Scientist: How does a small protein grip a site that combines an exposed strand edge, oily side chains and acidic patches? The target is acyl-coenzyme A thioesterase 13 from an orchid: MERPQNSHTPPTSELPTAGTSVKRDAAARKWIEGILAKSPAAGSLDSWKGDLFDSTSLSGLRINFIGGGRALCSYRVHASVADEEGNLHLGAISTLIDDIGAAAIMSVVGEIKISVDFSISFFSQAKIGDEVEIEAKIVERRARLTMVAVELRHVGTNRLVATSRQWMSFSRALHQSNM

The starting design is a 76-residue minibinder: DVIELTLTSEELKLVIEYAGKIAPKSTEAKHFARHAKKLLSRSKDITYTIRFPAGSKKAKKLLKEMKKYIKKKKKK

Colleague: Every structure and binding effect here comes from computational prediction, not laboratory measurement.

Scientist: Take K44E, D45K and S56L. In the binder, Lys44 has no stable contact, Asp45 grazes target Ser115 and Val116, and loop residue Ser56 grazes target Gln125. How does the bound state respond?

Colleague: It is predicted to be stabilised, and this becomes the running best. Leu56 rests against target Gln125, while Glu44 and Lys45 only skim the target's strand. The added packing may help, but no change is isolated.

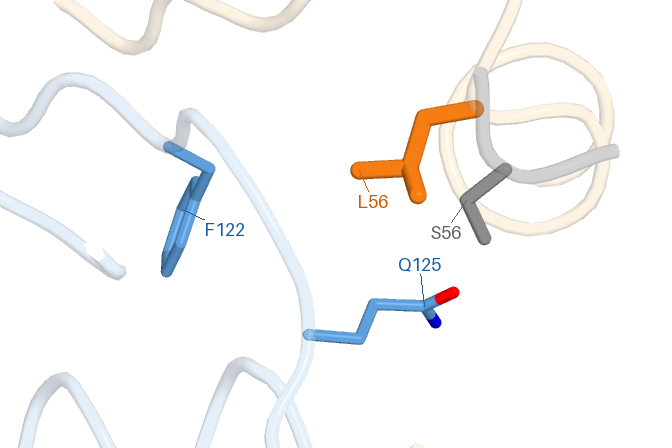
S56L, with the old side chain gray, the new one orange, and target Phe122 and Gln125 blue. Each close-up shows one of several predicted models, with close polar atoms joined by dashes; some don't hold up in repeat predictions, and the text doesn't count them.

Scientist: His35, on the binder's second helix, hydrogen-bonds to target Asp98 and touches Ser94 and Phe118; binder Phe52 brushes target Phe122. Would H35Y with F52R be preferred?

Colleague: No, the running best is predicted to bind far better. Tyr35 meets target Phe53, Ser94 and Thr95, while Arg52 remains peripheral. The larger ring may fit poorly, though arginine could also contribute.

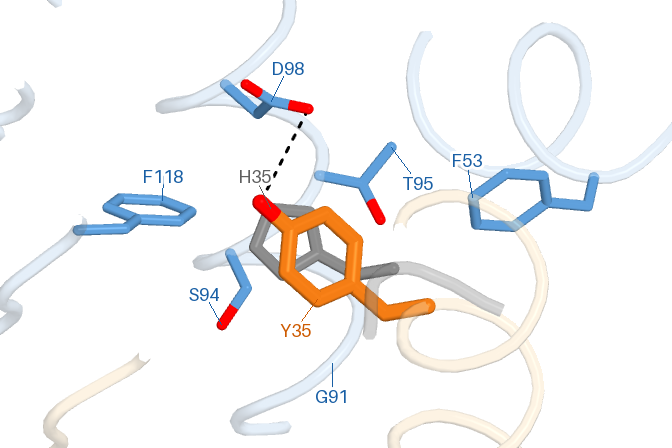
H35Y among target Phe53, Ser94, Thr95, Asp98 and Phe118.

Scientist: Binder Arg34 hydrogen-bonds to the backbone of target Gly50 and leans on Phe53. Does R34K, with F52L in the loop, weaken or strengthen binding?

Colleague: Neither; predicted binding is about steady. Lys34 makes no lasting contact, and Leu52 packs against target Phe122. Binder His35 also loses its bond to target Asp98, suggesting that bond is dispensable.

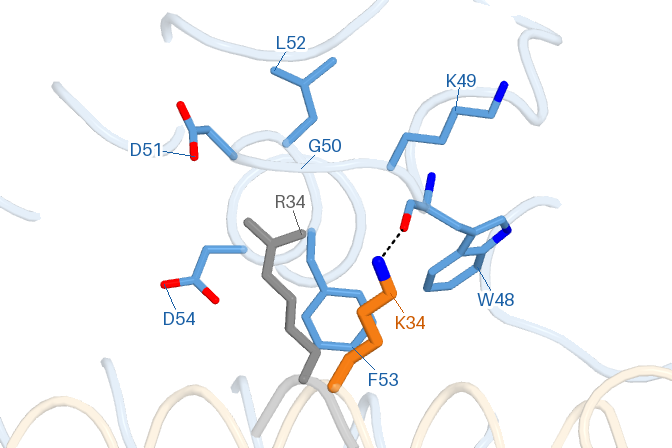
R34K near target Trp48, Gly50 and Phe53.

Scientist: Binder Ser43 touches target Ser115, and Ile50, on the binder's second strand, lies against target Ile120 and Phe122. What do S43I and I50Y do to the bound state?

Colleague: It is greatly destabilised in the prediction, with no reliable placement of the binder. Crowding is conceivable, but there are no contacts to judge by.

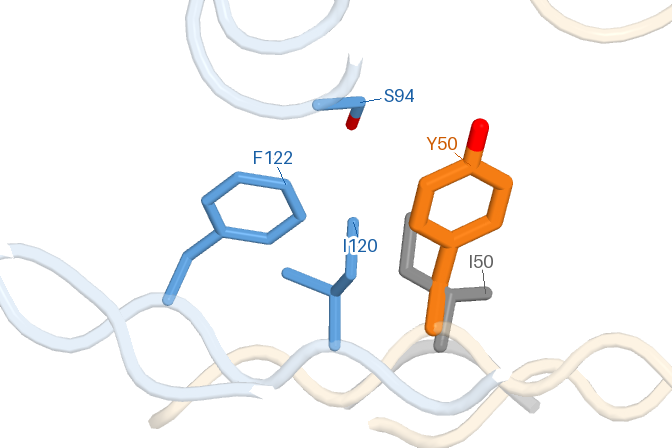
I50Y with target Ser94, Ile120 and Phe122.

Scientist: On the binder's helices, Lys30 grazes target Phe53 and Ala59 grazes target Leu90. Would K30L with A59L be preferred over the running best?

Colleague: No; neither is predicted to bind better. Leu59 packs against target Leu90 and Leu30 has no regular partner, so the extra hydrophobic surface apparently adds little.

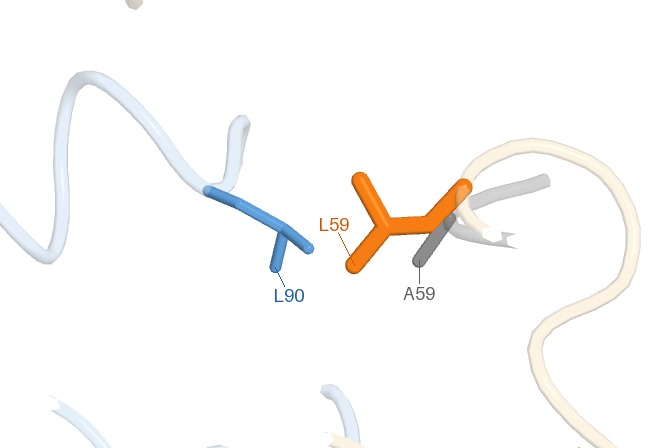
A59L beside target Leu90.

Scientist: Binder Thr27 rests on target His89, and binder His35 on target Ser94, Asp98 and Phe118. Do T27S and H35F weaken or strengthen binding?

Colleague: They weaken predicted binding sharply. Ser27 hydrogen-bonds to target His89, while Phe35 meets target Ser94, Thr95 and Phe118. A larger, nonpolar ring may suit that partly polar spot badly.

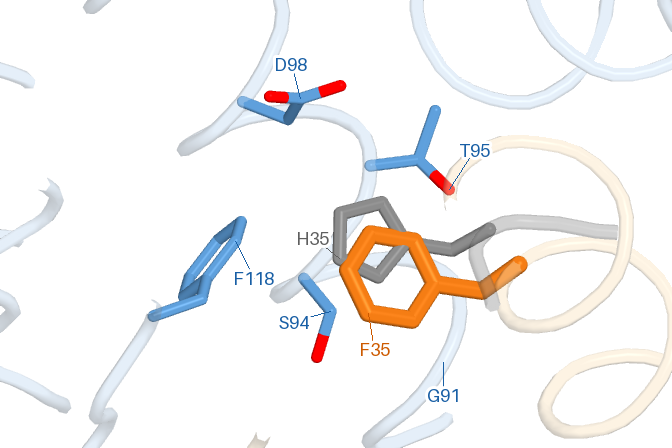
H35F among target Ser94, Thr95, Asp98 and Phe118.

Scientist: Binder Glu28 hydrogen-bonds to target His89 and the backbone of Leu90 and Gly91, close to Asp83. Binder Arg34 contacts target Gly50 and Phe53. How would you characterise the impact of E28Q with R34G?

Colleague: The modelled bound state is stabilised, and both changes carry forward. Gln28 hydrogen-bonds to target Asp83, plausibly replacing repulsion between two acids with attraction. Gly34 hardly reaches the target, while binder Lys38 gains a salt bridge to target Asp98.

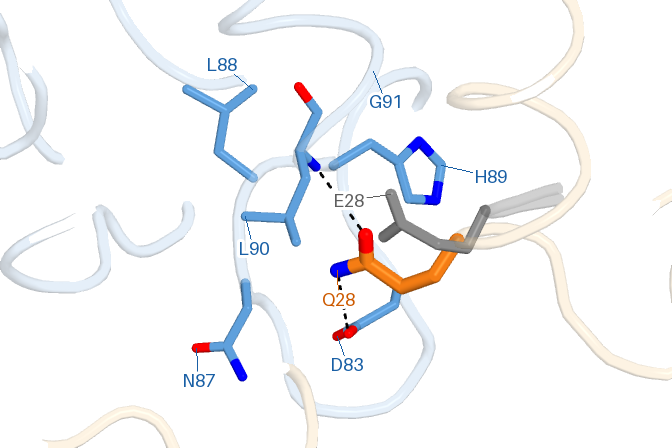
E28Q with target Asp83, His89, Leu90 and Gly91.

Scientist: Binder Leu39 covers target Phe118, and binder Thr47 pairs through its backbone with target Val116 and Phe118. Would L39A with T47S be preferred?

Colleague: No, the running best is expected to bind far better. Ser47 keeps the pairing, but Ala39 loses contact. Lost packing may explain it, as may serine's weaker preference for strands.

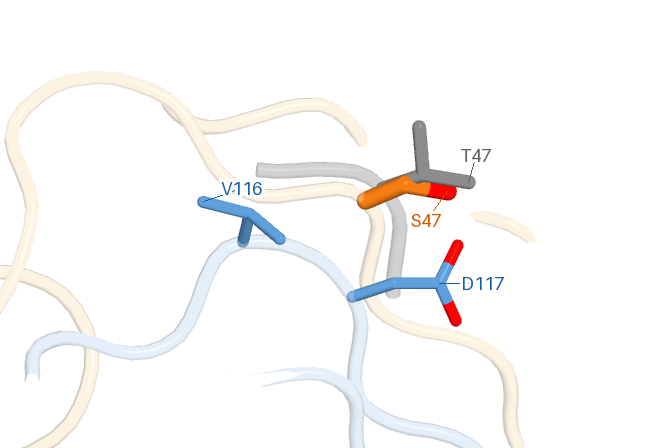
T47S beside target Val116 and Asp117.

Scientist: What about L39Q, at that same Phe118 contact, with R51E? Binder Arg51 pairs with the backbone of target Ile120 and Phe122 and touches Ser121. Is binding weakened or strengthened?

Colleague: Strengthened, by prediction, making this the running best. Gln39 keeps target Phe118 and hydrogen-bonds to Asp98. Glu51 hydrogen-bonds to target Ser121 and packs against Phe122 and Phe123. The strand pairing also slides two residues along the target. Either new hydrogen bond, or that shift, could be responsible.

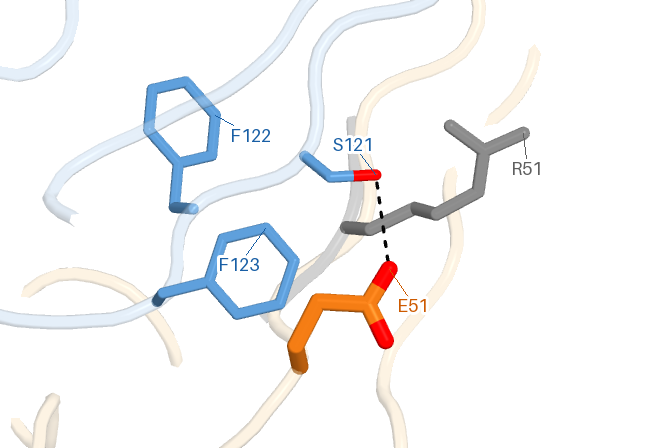
R51E with target Ser121, Phe122 and Phe123, the old binder laid onto the new pose.

Scientist: Binder Tyr48 lies across target Ile120 and Phe122, and binder Gly55 skims target Gln125. How do Y48L and G55D affect the bound state?

Colleague: The computed complex is strongly destabilised, and no dependable pose emerges. Losing either the strand's aromatic ring or the loop's flexible glycine might be the cause.

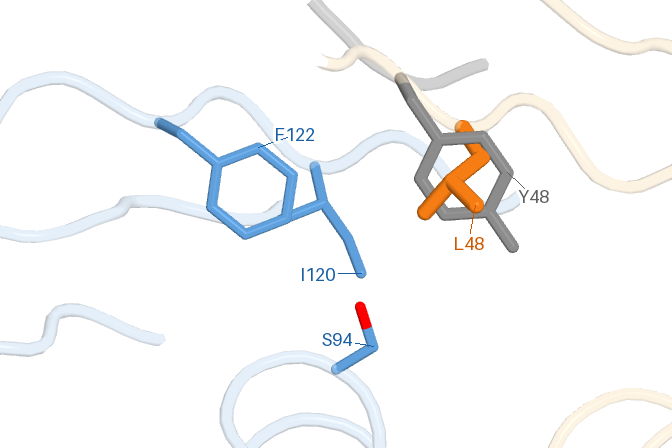
Y48L with target Ser94, Ile120 and Phe122.

Scientist: Binder Glu44 pairs with the backbone of target Ser115 and touches Val116; binder Thr47 now pairs with target Phe118 and Ile120. Would E44I with T47Y be preferred?

Colleague: No, predicted binding is far better for the running best. The variant's position is uncertain, so disrupted strand pairing is only a guess.

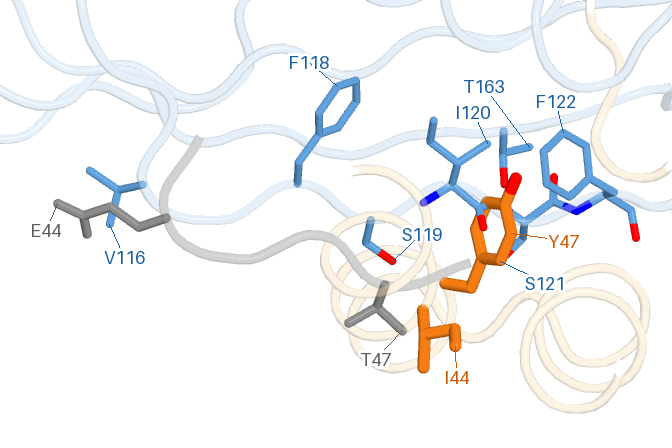
T47Y and E44I near target Val116, Phe118 and Ile120, the variant laid onto the earlier design's pose.

Scientist: Binder His31 touches target Phe53 and hydrogen-bonds to His89, while binder Thr8 has no stable contact. Do T8N and H31W weaken or strengthen binding?

Colleague: Neither; modelled binding holds roughly level. Asn8 stays unengaged. Trp31 keeps histidine's partners and adds target Thr56, Ser57, Val81, Gly91 and Ala92. The contacts don't explain why this brings no gain.

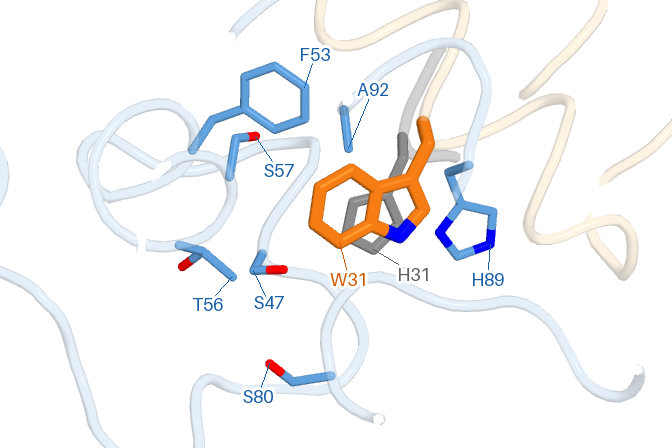
H31W among target Phe53, Thr56, Ser57, His89 and Ala92.

Scientist: Suppose H31W comes with K64I, replacing a lysine on the binder's third helix that has no target partner. What happens to the bound state?

Colleague: It is essentially unaltered in the prediction. Trp31 spreads over the same patch and Ile64 finds no partner, so tryptophan seems merely tolerated.

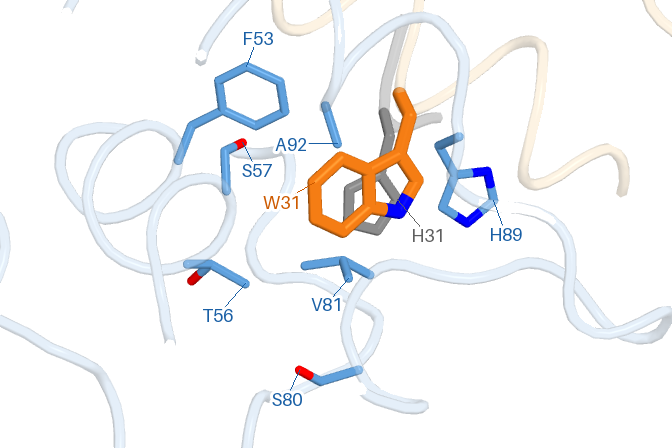
H31W with target Phe53, Thr56, Val81 and His89.

Scientist: Would H31W be preferred together with Y48L, which replaces the ring lying on target Ile120 and Phe122?

Colleague: No, the running best is computed to bind far better. Trp31 sits much as before, but Leu48 touches target Phe118 instead of that pair. Since H31W looks neutral elsewhere, losing tyrosine's broad packing is the likely cause.

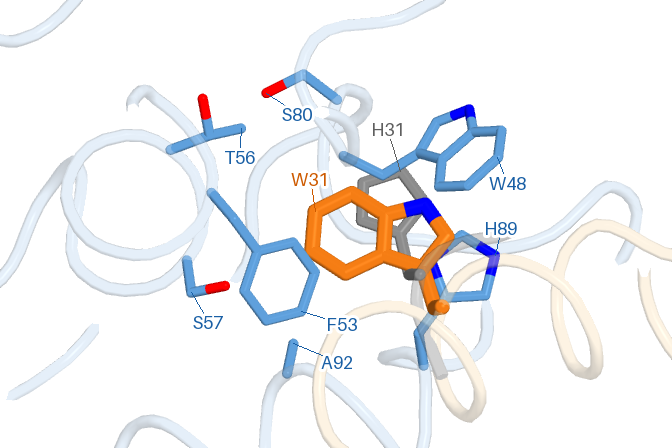
H31W with target Trp48, Phe53, Ser57 and His89.

Scientist: Binder Thr27 now hydrogen-bonds to target His89, and binder Ser9 makes no lasting contact. Do S9T and T27S weaken or strengthen binding?

Colleague: Neither; predicted binding is about the same. Ser27 preserves the bond, and Thr9 stays unengaged. That points to H35F as the problem in its earlier pairing with T27S, although the surrounding design differs.

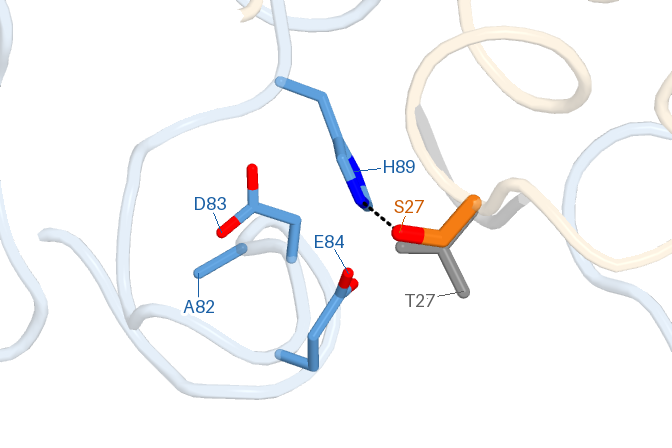
T27S near target Asp83, Glu84 and His89.

Scientist: With binder Thr27 bonded to target His89, and binder His35 now against target Gly91 and Ser94, how would you characterise T27K with H35V?

Colleague: The modelled bound state is greatly destabilised. Lys27 touches target His89 without the hydrogen bond, and Val35 meets target Phe53 and Ser94. Histidine's particular shape and polarity may be hard to replace, though either change could hurt.

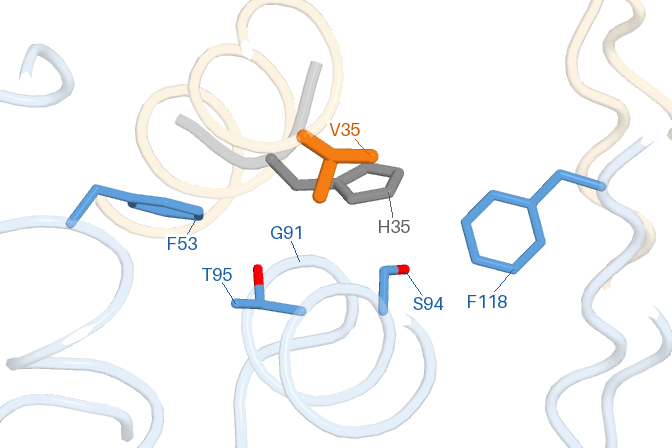
H35V among target Phe53, Gly91 and Ser94.

Scientist: Binder Lys30 hydrogen-bonds to the backbone of target Leu45 and rests on target Trp48. Binder Glu51 engages target Ser121 through Phe123. Would K30N with E51I be preferred?

Colleague: No, the running best is predicted to bind better. Asn30 keeps only target Trp48. Ile51 pairs with the target's backbone but loses the Ser121 hydrogen bond and the packing against both phenylalanines. Losses at either position could matter.

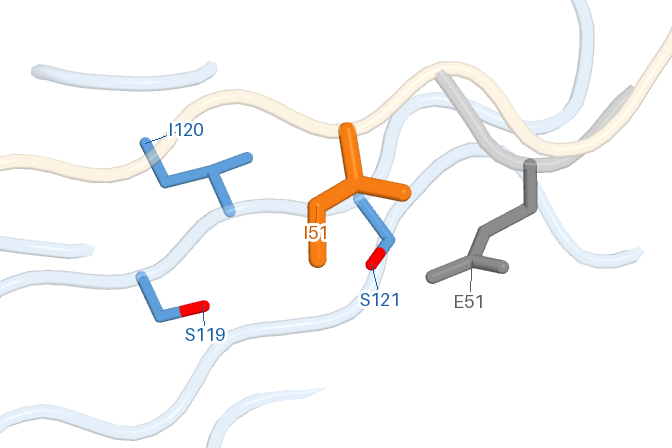
E51I with target Ser119, Ile120 and Ser121, the old binder laid onto the new pose.

Scientist: Which design comes out best overall?

Colleague: The one carrying E28Q, R34G, L39Q, K44E, D45K, R51E and S56L. It has a confidently modelled interface and is predicted to bind far better than the start: DVIELTLTSEELKLVIEYAGKIAPKSTQAKHFAGHAKKQLSRSEKITYTIEFPAGLKKAKKLLKEMKKYIKKKKKK

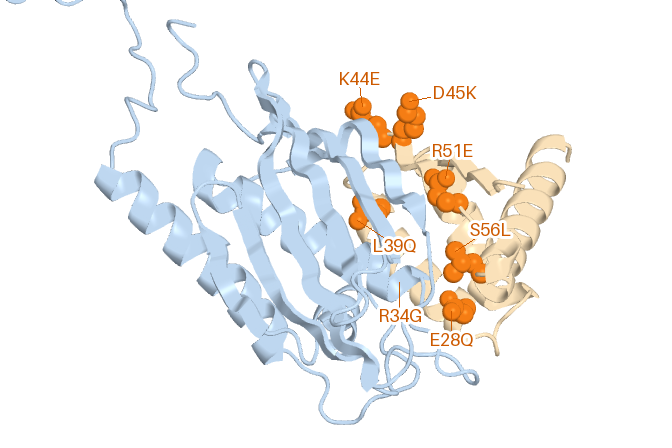
The final complex, with the target pale blue, the binder pale orange, and side chains that differ from the start as orange spheres.

Scientist: So what does this target want from a binder?

Colleague: The predictions favour a strand paired with target Ser115 through Phe122, with a helix alongside. Along the binder's strand and its adjoining loop, they favour Thr47 for pairing, aromatic Tyr48 over target Ile120 and Phe122, hydrophobic Ile50 and Leu56 nearby, and Glu51 bonding to target Ser121.

On the binder's helix, they favour a small hydroxyl at 27 for target His89, histidine at 35, and neutral amides at 28 and 39 facing target Asp83 and Asp98. Binder Lys38 and Arg42 supply positive charge around target Asp98.

They argue most clearly against leucine at binder position 48 and phenylalanine at 35. Other replacements at 35, alanine at 39 and tyrosine at 47 or 50 are suspect, though never isolated. Extra bulk at 31 or 59 adds contact without improving predicted binding.